Editing a minibinder against a Burkholderiales fasciclin domain-containing protein

Target sequence: MSTFNKLAVQAGLADTLKAAAPHTVFAPSDDAFKAVPAKTLADLQANPAQLKEVLTYHIVAGSMKAEQVKNGNAKTLNGANVALSRAGSFVTVEEAMVEKADIVATNGVVHVVDRVLMPPKK

Starting binder sequence: SEEELNKAIEEKAEELLLLYEDPEDARDEVYDIVSDEAGELLGVDVYSEETIFIIRNLTRTVLMYIRYLRKLNQ

Folding the sequences together gives this model.
């Protein structure tokens, strides 16, 4: 999760995440970032606009606890949709599993996911 | 209801965990269960594009859940 926070600062999202309007963040674990090819991660870090597109795909407006997840699409700050699904207490976002849910943040909720979400190519 | 759907899916996942060594082999059975339960418990048209999308994604989530449970039991 610390990798996600560093990248968010690099992409200029710190103010967005501190804003008064609540957000739900699907934050990849640091281990999840290890599965991203090194060249892909380096290219994102060299390109803040592209990095912002990827990171905003992990953010949905509003406060959503795991038990409030509804099956279907949710619109991200990127503008593209992510598929949310729930089987009991097991929540997925696209092909990522929520590893740790309902982390209370100042302006919303954080769910730790086991994979980095990549927005669909334009 | 959504609650009844979640409960039915959890119970079925535990049964399928014991029947299939590779959860992907259960995909068709899981799809049928999810589709039937969604139609029955939510009263939705299972042939609509939106509902088919939900059924497909929920099927994937159930298979991921079964795989997760298997890892916990190792």
């Amino acid at each position: 999760m610390s990798t996600f926070n560093k990248l968010a600062v690099q992409a200029g999202l710190a103010d967005t995440l501190k804003a008064a309007a609540p957000h739900t963040v699907f934050a990849p674990s640091d281990d999840a970032f290890k599965a991203v090819p090194a060249k892909t991660l380096a290219d994102l870090q060299a390109n803040p606009a592209q990095l912002k597109e990827v990171l905003t795909y992990h953010i949905v407006a509003g406060s959503m606890k795991a038990e409030q997840v509804k099956n279907g699409n949710a619109k991200t700050l990127n503008g593209a949709n992510v598929a949310l699904s729930r089987a009991g207490s097991f929540v997925t976002v696209e092909e990522a599993m929520v590893e740790k849910a309902d982390i209370v943040a100042t302006n919303g909720v954080v769910h730790v996911v086991d994979r980095v979400l990549m927005p669909p190519k334009k | 209801s959504e609650e009844e759907l979640n409960k039915a899916i959890e119970e079925k996942a535990e049964e399928l965990l014991l029947l299939y060594e590779d959860p992907e082999d259960a995909r068709d059975e899981v799809y049928d269960i999810v589709s039937d339960e969604a139609g029955e418990l939510l009263g939705v048209d299972v042939y609509s594009e939106e509902t088919i999308f939900i059924i497909r994604n929920l099927t994937r989530t159930v298979l991921m859940y079964i795989r997760y449970l298997r890892k916990l039991n190792q």

Our target is a fasciclin domain-containing protein from Burkholderiales, and the site spans strands and loops from its Asn71 to its Glu99. The binder, 74 residues long, lays helix 3 across target strand residues including Ser85, Phe90, Thr92 and Met97, while helix 1 reaches target Asn71, Arg86 and Gly88. All structures and binding effects here are computed, not measured.

What does Met64→Ile do to the starting binder's predicted affinity?

Result: It lowers it, and the starting design remains the current lead. Met64, on binder helix 3, rests against target Phe90, Thr92 and Met97. The mutant cannot be placed reliably, so we can only infer that flexible methionine fits this surface better than a shorter side chain that branches near the backbone.

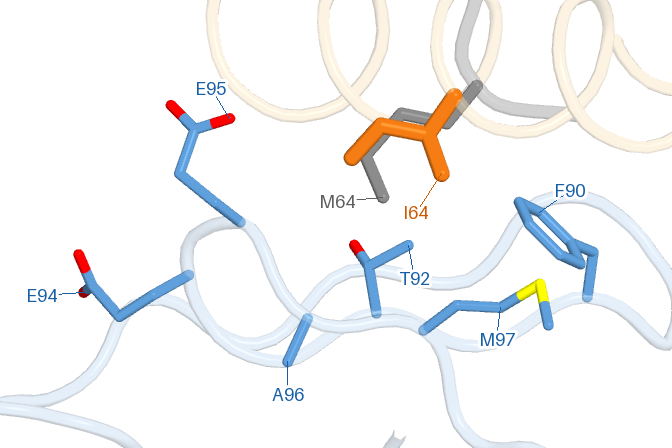
Met64→Ile near target Phe90, Thr92 and Met97, with the old side chain gray, the new one orange and target residues blue. In every panel, a dashed line is a polar contact in that particular model; only those that persist from model to model count as bonds in the text.

Can you tell me whether Ala13→Ile improves affinity?

Result: Yes, predicted affinity improves, and this becomes the current lead. Ala13, on binder helix 1, has no lasting target contact. Isoleucine just grazes target Ala87, and binder Tyr65 now meets that residue too. The added hydrophobic bulk may help seat the helices around it.

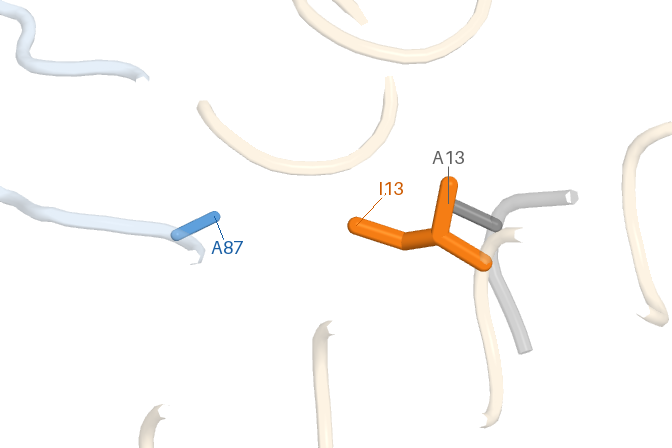
Ala13→Ile beside target Ala87.

Does Asp28→Glu/Phe53→Tyr hurt binding?

Result: No, predicted binding is essentially unchanged, and the pair is not kept. Binder position 28, on helix 2, holds no steady contact with either acid. On helix 3, Phe53 lies against target Asn73 and Ala83. Tyrosine keeps the Ala83 contact and hydrogen-bonds to Asn73, without a net gain for the pair.

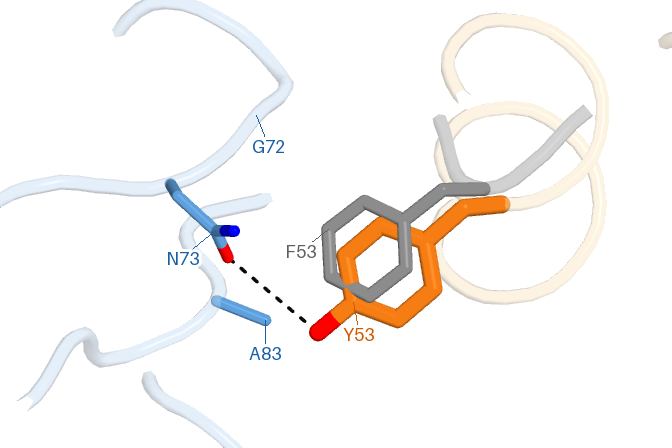
Phe53→Tyr with target Gly72, Asn73 and Ala83.

Does the Ile54→Glu mutant bind less or more avidly than the current lead?

Result: Less avidly, by prediction, so isoleucine stays. From binder helix 3 it covers the target loop at Asn71 and Gly72. Glutamate only brushes them, and binder Phe53 loses target Ala83. A charge that prefers water is probably a poor substitute for that packing.

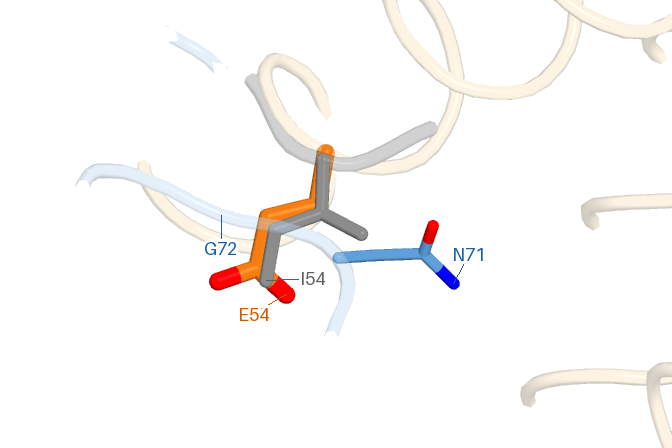
Ile54→Glu beside target Asn71 and Gly72.

What does Ile9→Leu do to affinity?

Result: It raises the computed affinity, and the edit joins the current lead. Ile9, on binder helix 1, skims target Ala87, whereas leucine has no persistent target contact. The contacts do not explain this gain.

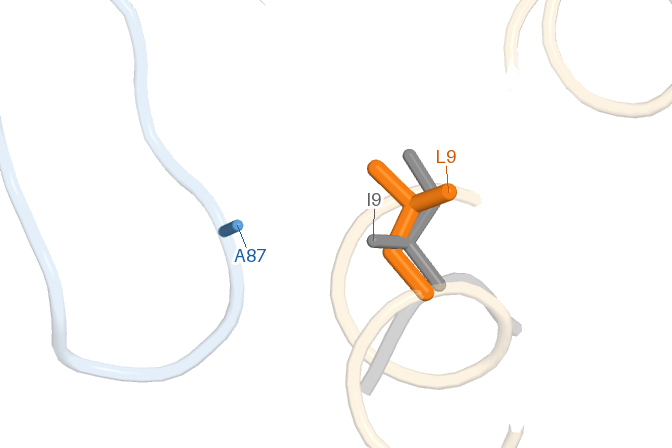
Ile9→Leu near target Ala87.

Would you say Asn6→Met/Leu58→Met improves affinity?

Result: No, predicted affinity drops sharply, and we keep neither edit. Asn6, on binder helix 1, sits against target Gly88 and hydrogen-bonds to its backbone, while Leu58, on helix 3, leans on target Asn71. No dependable bound arrangement emerges for the mutant. Losing the asparagine's amide may matter, but we cannot separate the two edits.

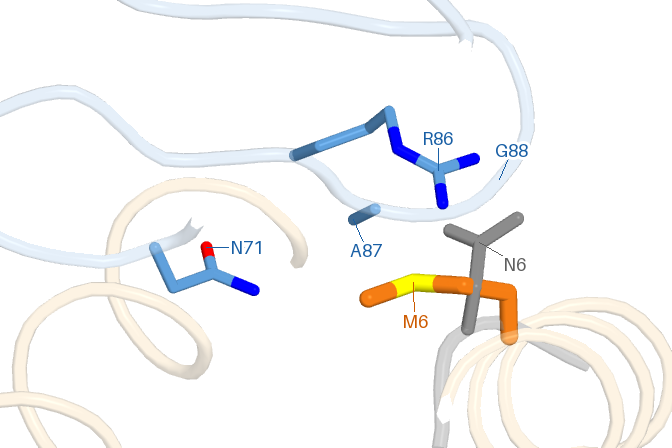
Asn6→Met with target Asn71, Arg86, Ala87 and Gly88.

Does Asn6→Glu/Leu58→Phe hurt binding?

Result: Yes, it hurts modelled binding badly, and the current lead stands. The mutant's placement is uncertain, leaving no new contacts to read. A glutamate side chain cannot donate a hydrogen bond to target Gly88, and phenylalanine might crowd target Asn71. Either or both could be responsible.

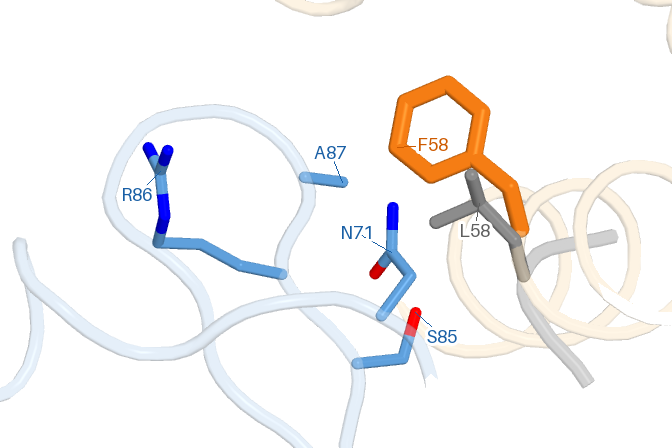
Leu58→Phe with target Asn71, Ser85, Arg86 and Ala87.

Would you expect Asn6→Tyr/Asn57→Ser to bind less or more avidly than the current lead?

Result: Far less avidly in the prediction, so both edits are set aside. A bulky ring replaces the binder's amide at target Gly88, and serine shortens a helix 3 residue that only lightly meets target Ala83 and Ser85. The lost Gly88 bond is a reasonable suspect, although this double mutant gives no trustworthy complex to check.

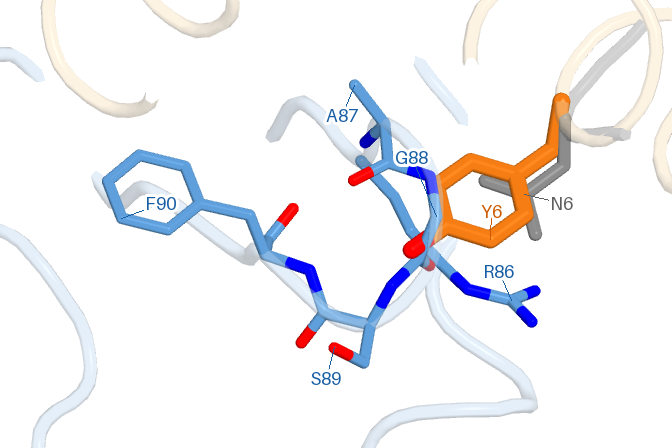
Asn6→Tyr, laid onto the earlier design's pose, near target Arg86 through Phe90.

What does Arg60→Lys do to affinity?

Result: It lowers predicted affinity, so arginine stays. From binder helix 3, Arg60 forms a salt bridge with target Glu95 and a hydrogen bond to the backbone of target Glu94. Lysine keeps the packing and salt bridge at Glu95 but loses the backbone bond. Charge alone seems insufficient, and arginine's broad, forked end can serve both partners.

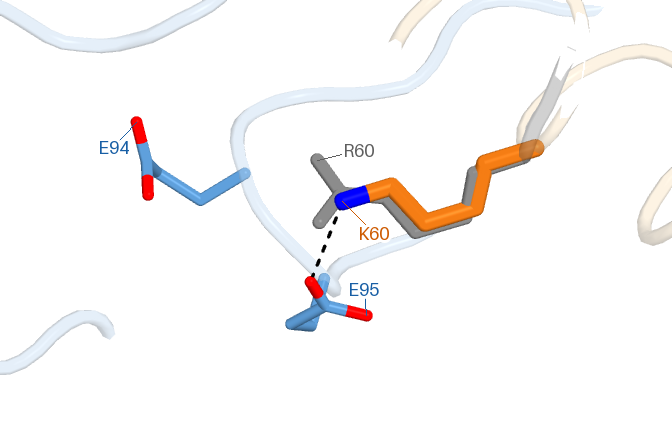
Arg60→Lys beside target Glu94 and Glu95.

Can you tell me whether Tyr65→Trp improves affinity?

Result: No, computed affinity falls steeply, and the edit is dropped. Tyr65, on binder helix 3, contacts target Ala87 and Phe90, and tryptophan adds Gly88. Elsewhere, however, binder Glu2 and Leu58 lose target Asn71, and binder Ile54 loses target Gly72. The larger ring may lever the binder away from that loop.

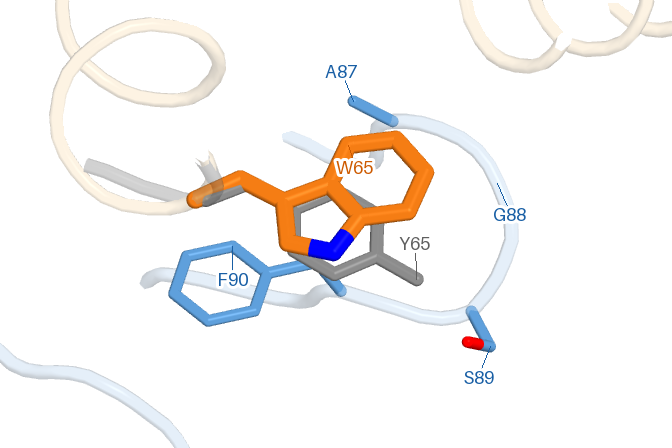
Tyr65→Trp with target Ala87, Gly88, Ser89 and Phe90.

Does Arg60→His hurt binding?

Result: Yes, it hurts predicted binding, and we again keep arginine. Histidine hydrogen-bonds to target Glu95 but gives up the salt bridge and the bond to target Glu94. Shorter and usually uncharged, it probably lacks both the reach and the charge this acidic loop favors.

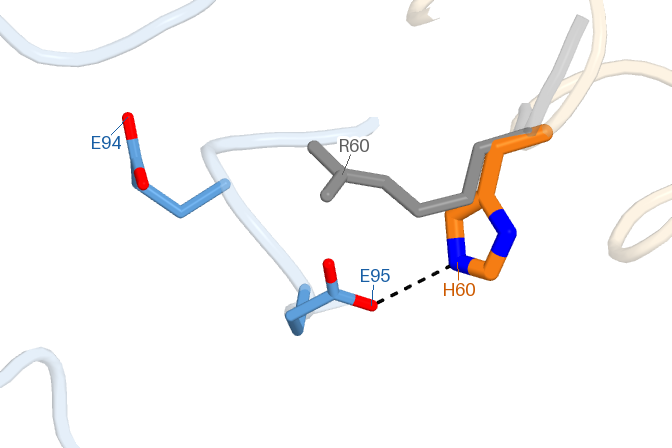
Arg60→His beside target Glu94 and Glu95.

Does the Leu58→Ala mutant bind less or more avidly than the current lead?

Result: Much less avidly, as modelled, so the edit is discarded. Leucine reaches target Asn71, whereas the alanine mutant has no convincing position on the target. Because this edit comes alone, we learn that binder position 58 matters in itself, perhaps because a methyl group leaves a gap.

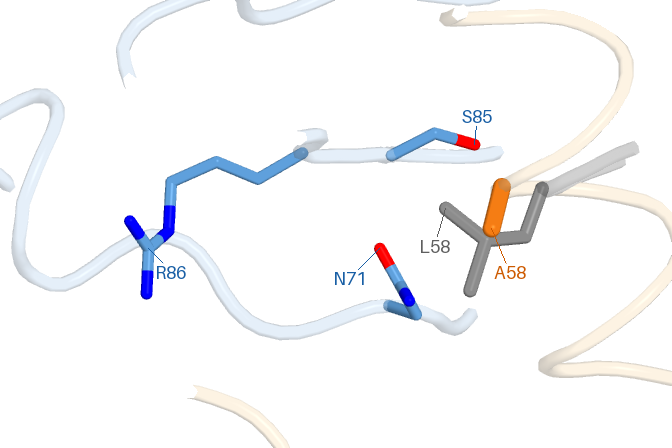
Leu58→Ala with target Asn71, Ser85 and Arg86.

What does Asn6→Glu alone do to affinity?

Result: It lowers predicted affinity greatly, and asparagine stays. Glutamate trades the bond and packing at target Gly88 for a salt bridge with target Arg86. Binder Glu2 also loses its bond to target Asn71, and binder Tyr65 leaves target Ala87. An attractive charge pair apparently cannot replace a close fit to the backbone, a reading consistent with all three double mutants at this position.

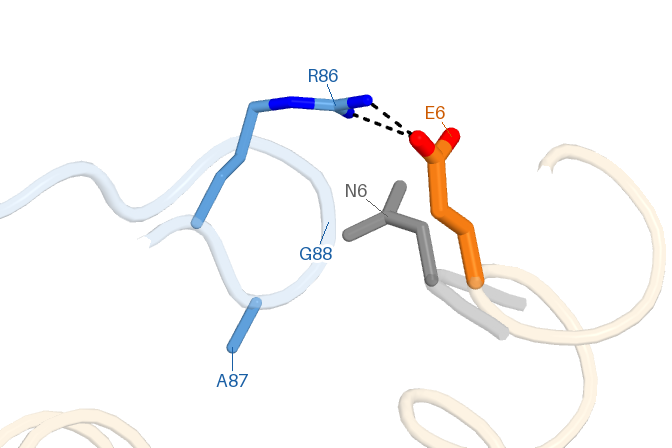
Asn6→Glu beside target Arg86, Ala87 and Gly88.

Would you say Tyr65→Ala improves affinity?

Result: Yes, predicted affinity improves, and the current lead takes on this edit. Alanine keeps target Phe90 and gives up target Ala87, which binder Leu9 and Ile13 now settle against. Binder Asn6 gains a backbone-to-backbone hydrogen bond with target Gly88, although binder Thr61 and Met64 lose touch with Phe90. Together with the tryptophan result, this suggests that less bulk here lets helix 1 approach the target.

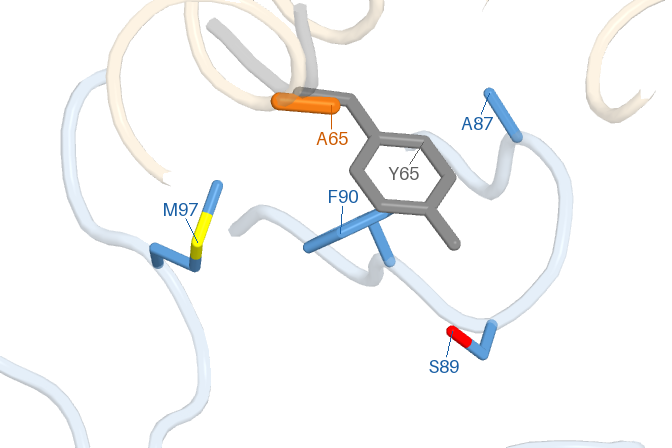
Tyr65→Ala with target Ala87, Ser89, Phe90 and Met97.

Does Phe53→Tyr/Leu58→Gln hurt binding?

Result: No, it helps predicted binding, and both edits enter the current lead. Binder Tyr53 stays against target Asn73 and adds a hydrogen bond to it, but leaves Ala83. Binder Gln58 preserves leucine's contact with target Asn71, bonds through its own backbone to target Ser85, and bonds to the backbone of target Arg86.

Helix 1 of the binder adjusts too. Glu10 gains hydrogen bonds to target Ser89, and Ile13 shifts from target Ala87 to Phe90, while Glu2 loses its bond to target Asn71 and Asn6 its newly gained backbone-to-backbone bond. Glutamine plausibly offers enough length plus a useful polar tip, but neither edit is tested alone, so the credit belongs to the pair.

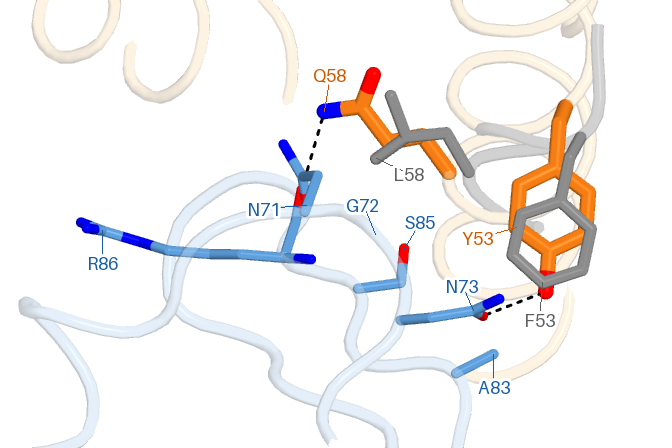
Phe53→Tyr/Leu58→Gln with target Asn71, Asn73, Ala83, Ser85 and Arg86.

Would you expect Arg56→Glu to bind less or more avidly than the current lead?

Result: About equally avidly, by prediction, and the edit is not carried forward. Although position 56 lies on binder helix 3, neither residue steadily engages the target, which probably explains why reversing the charge matters so little.

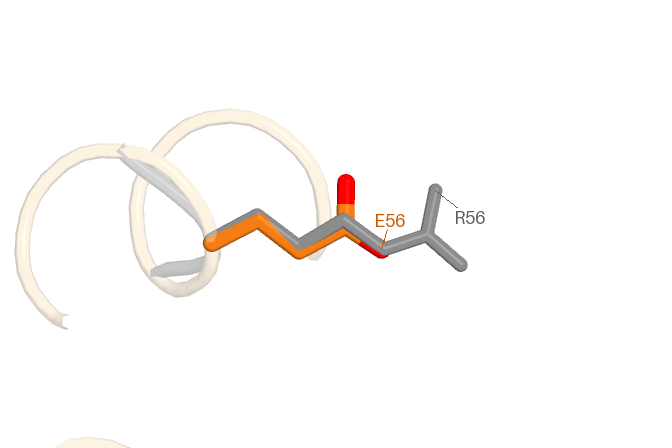
Arg56→Glu, with no target residue close enough to be drawn.

What does Glu14→Tyr do to affinity?

Result: It lowers computed affinity, so glutamate stays. Glu14, on binder helix 1, has no stable target contact. Tyrosine grazes target Phe90, and binder Tyr68 gains contact with target Met97. These added contacts do not account for the decline.

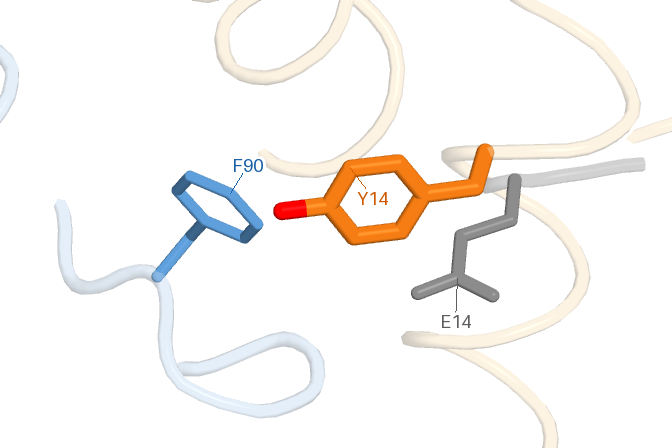
Glu14→Tyr near target Phe90.

The best design overall carries Ile9→Leu/Ala13→Ile/Phe53→Tyr/Leu58→Gln/Tyr65→Ala. It is predicted to bind far better than the start, and its interface is modelled with confidence.

Final binder sequence: SEEELNKALEEKIEELLLLYEDPEDARDEVYDIVSDEAGELLGVDVYSEETIYIIRNQTRTVLMAIRYLRKLNQ

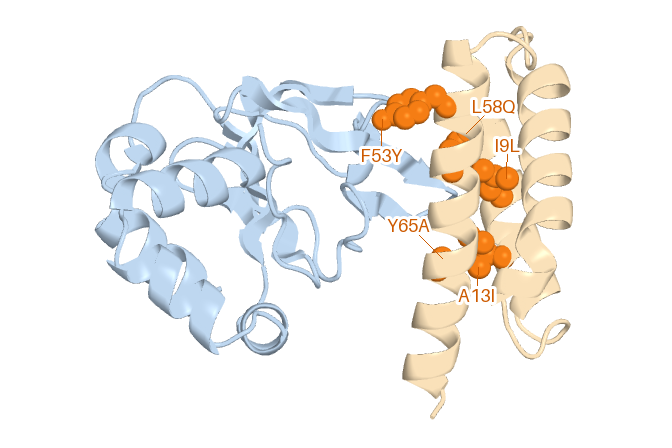
The whole final complex, with the target pale blue, the binder pale orange and the side chains that differ from the start as orange spheres.

So what does this target want from a binder? The predictions favor polar side chains that reach its backbone: binder Asn6 at target Gly88, and binder Arg60 at target Glu94, with a salt bridge to Glu95. They also favor binder Tyr53 and Gln58 as a pair, bonding to target Asn73, Ser85 and Arg86. Binder Glu10 and Thr61 add hydrogen bonds in the final model, though neither is tested by an edit.

For packing, the predictions favor binder Ile54 at target Asn71, flexible Met64 across target Thr92 and Met97, and hydrophobic Leu9 and Ile13 near target Ala87 and Phe90. Binder position 65 does best small, with Tyr68 and Leu69 also surrounding target Phe90. On the binder, the predictions argue against replacing Asn6 or Arg60, cutting position 58 down to alanine, or placing tryptophan at 65, isoleucine at 64, glutamate at 54 or tyrosine at 14.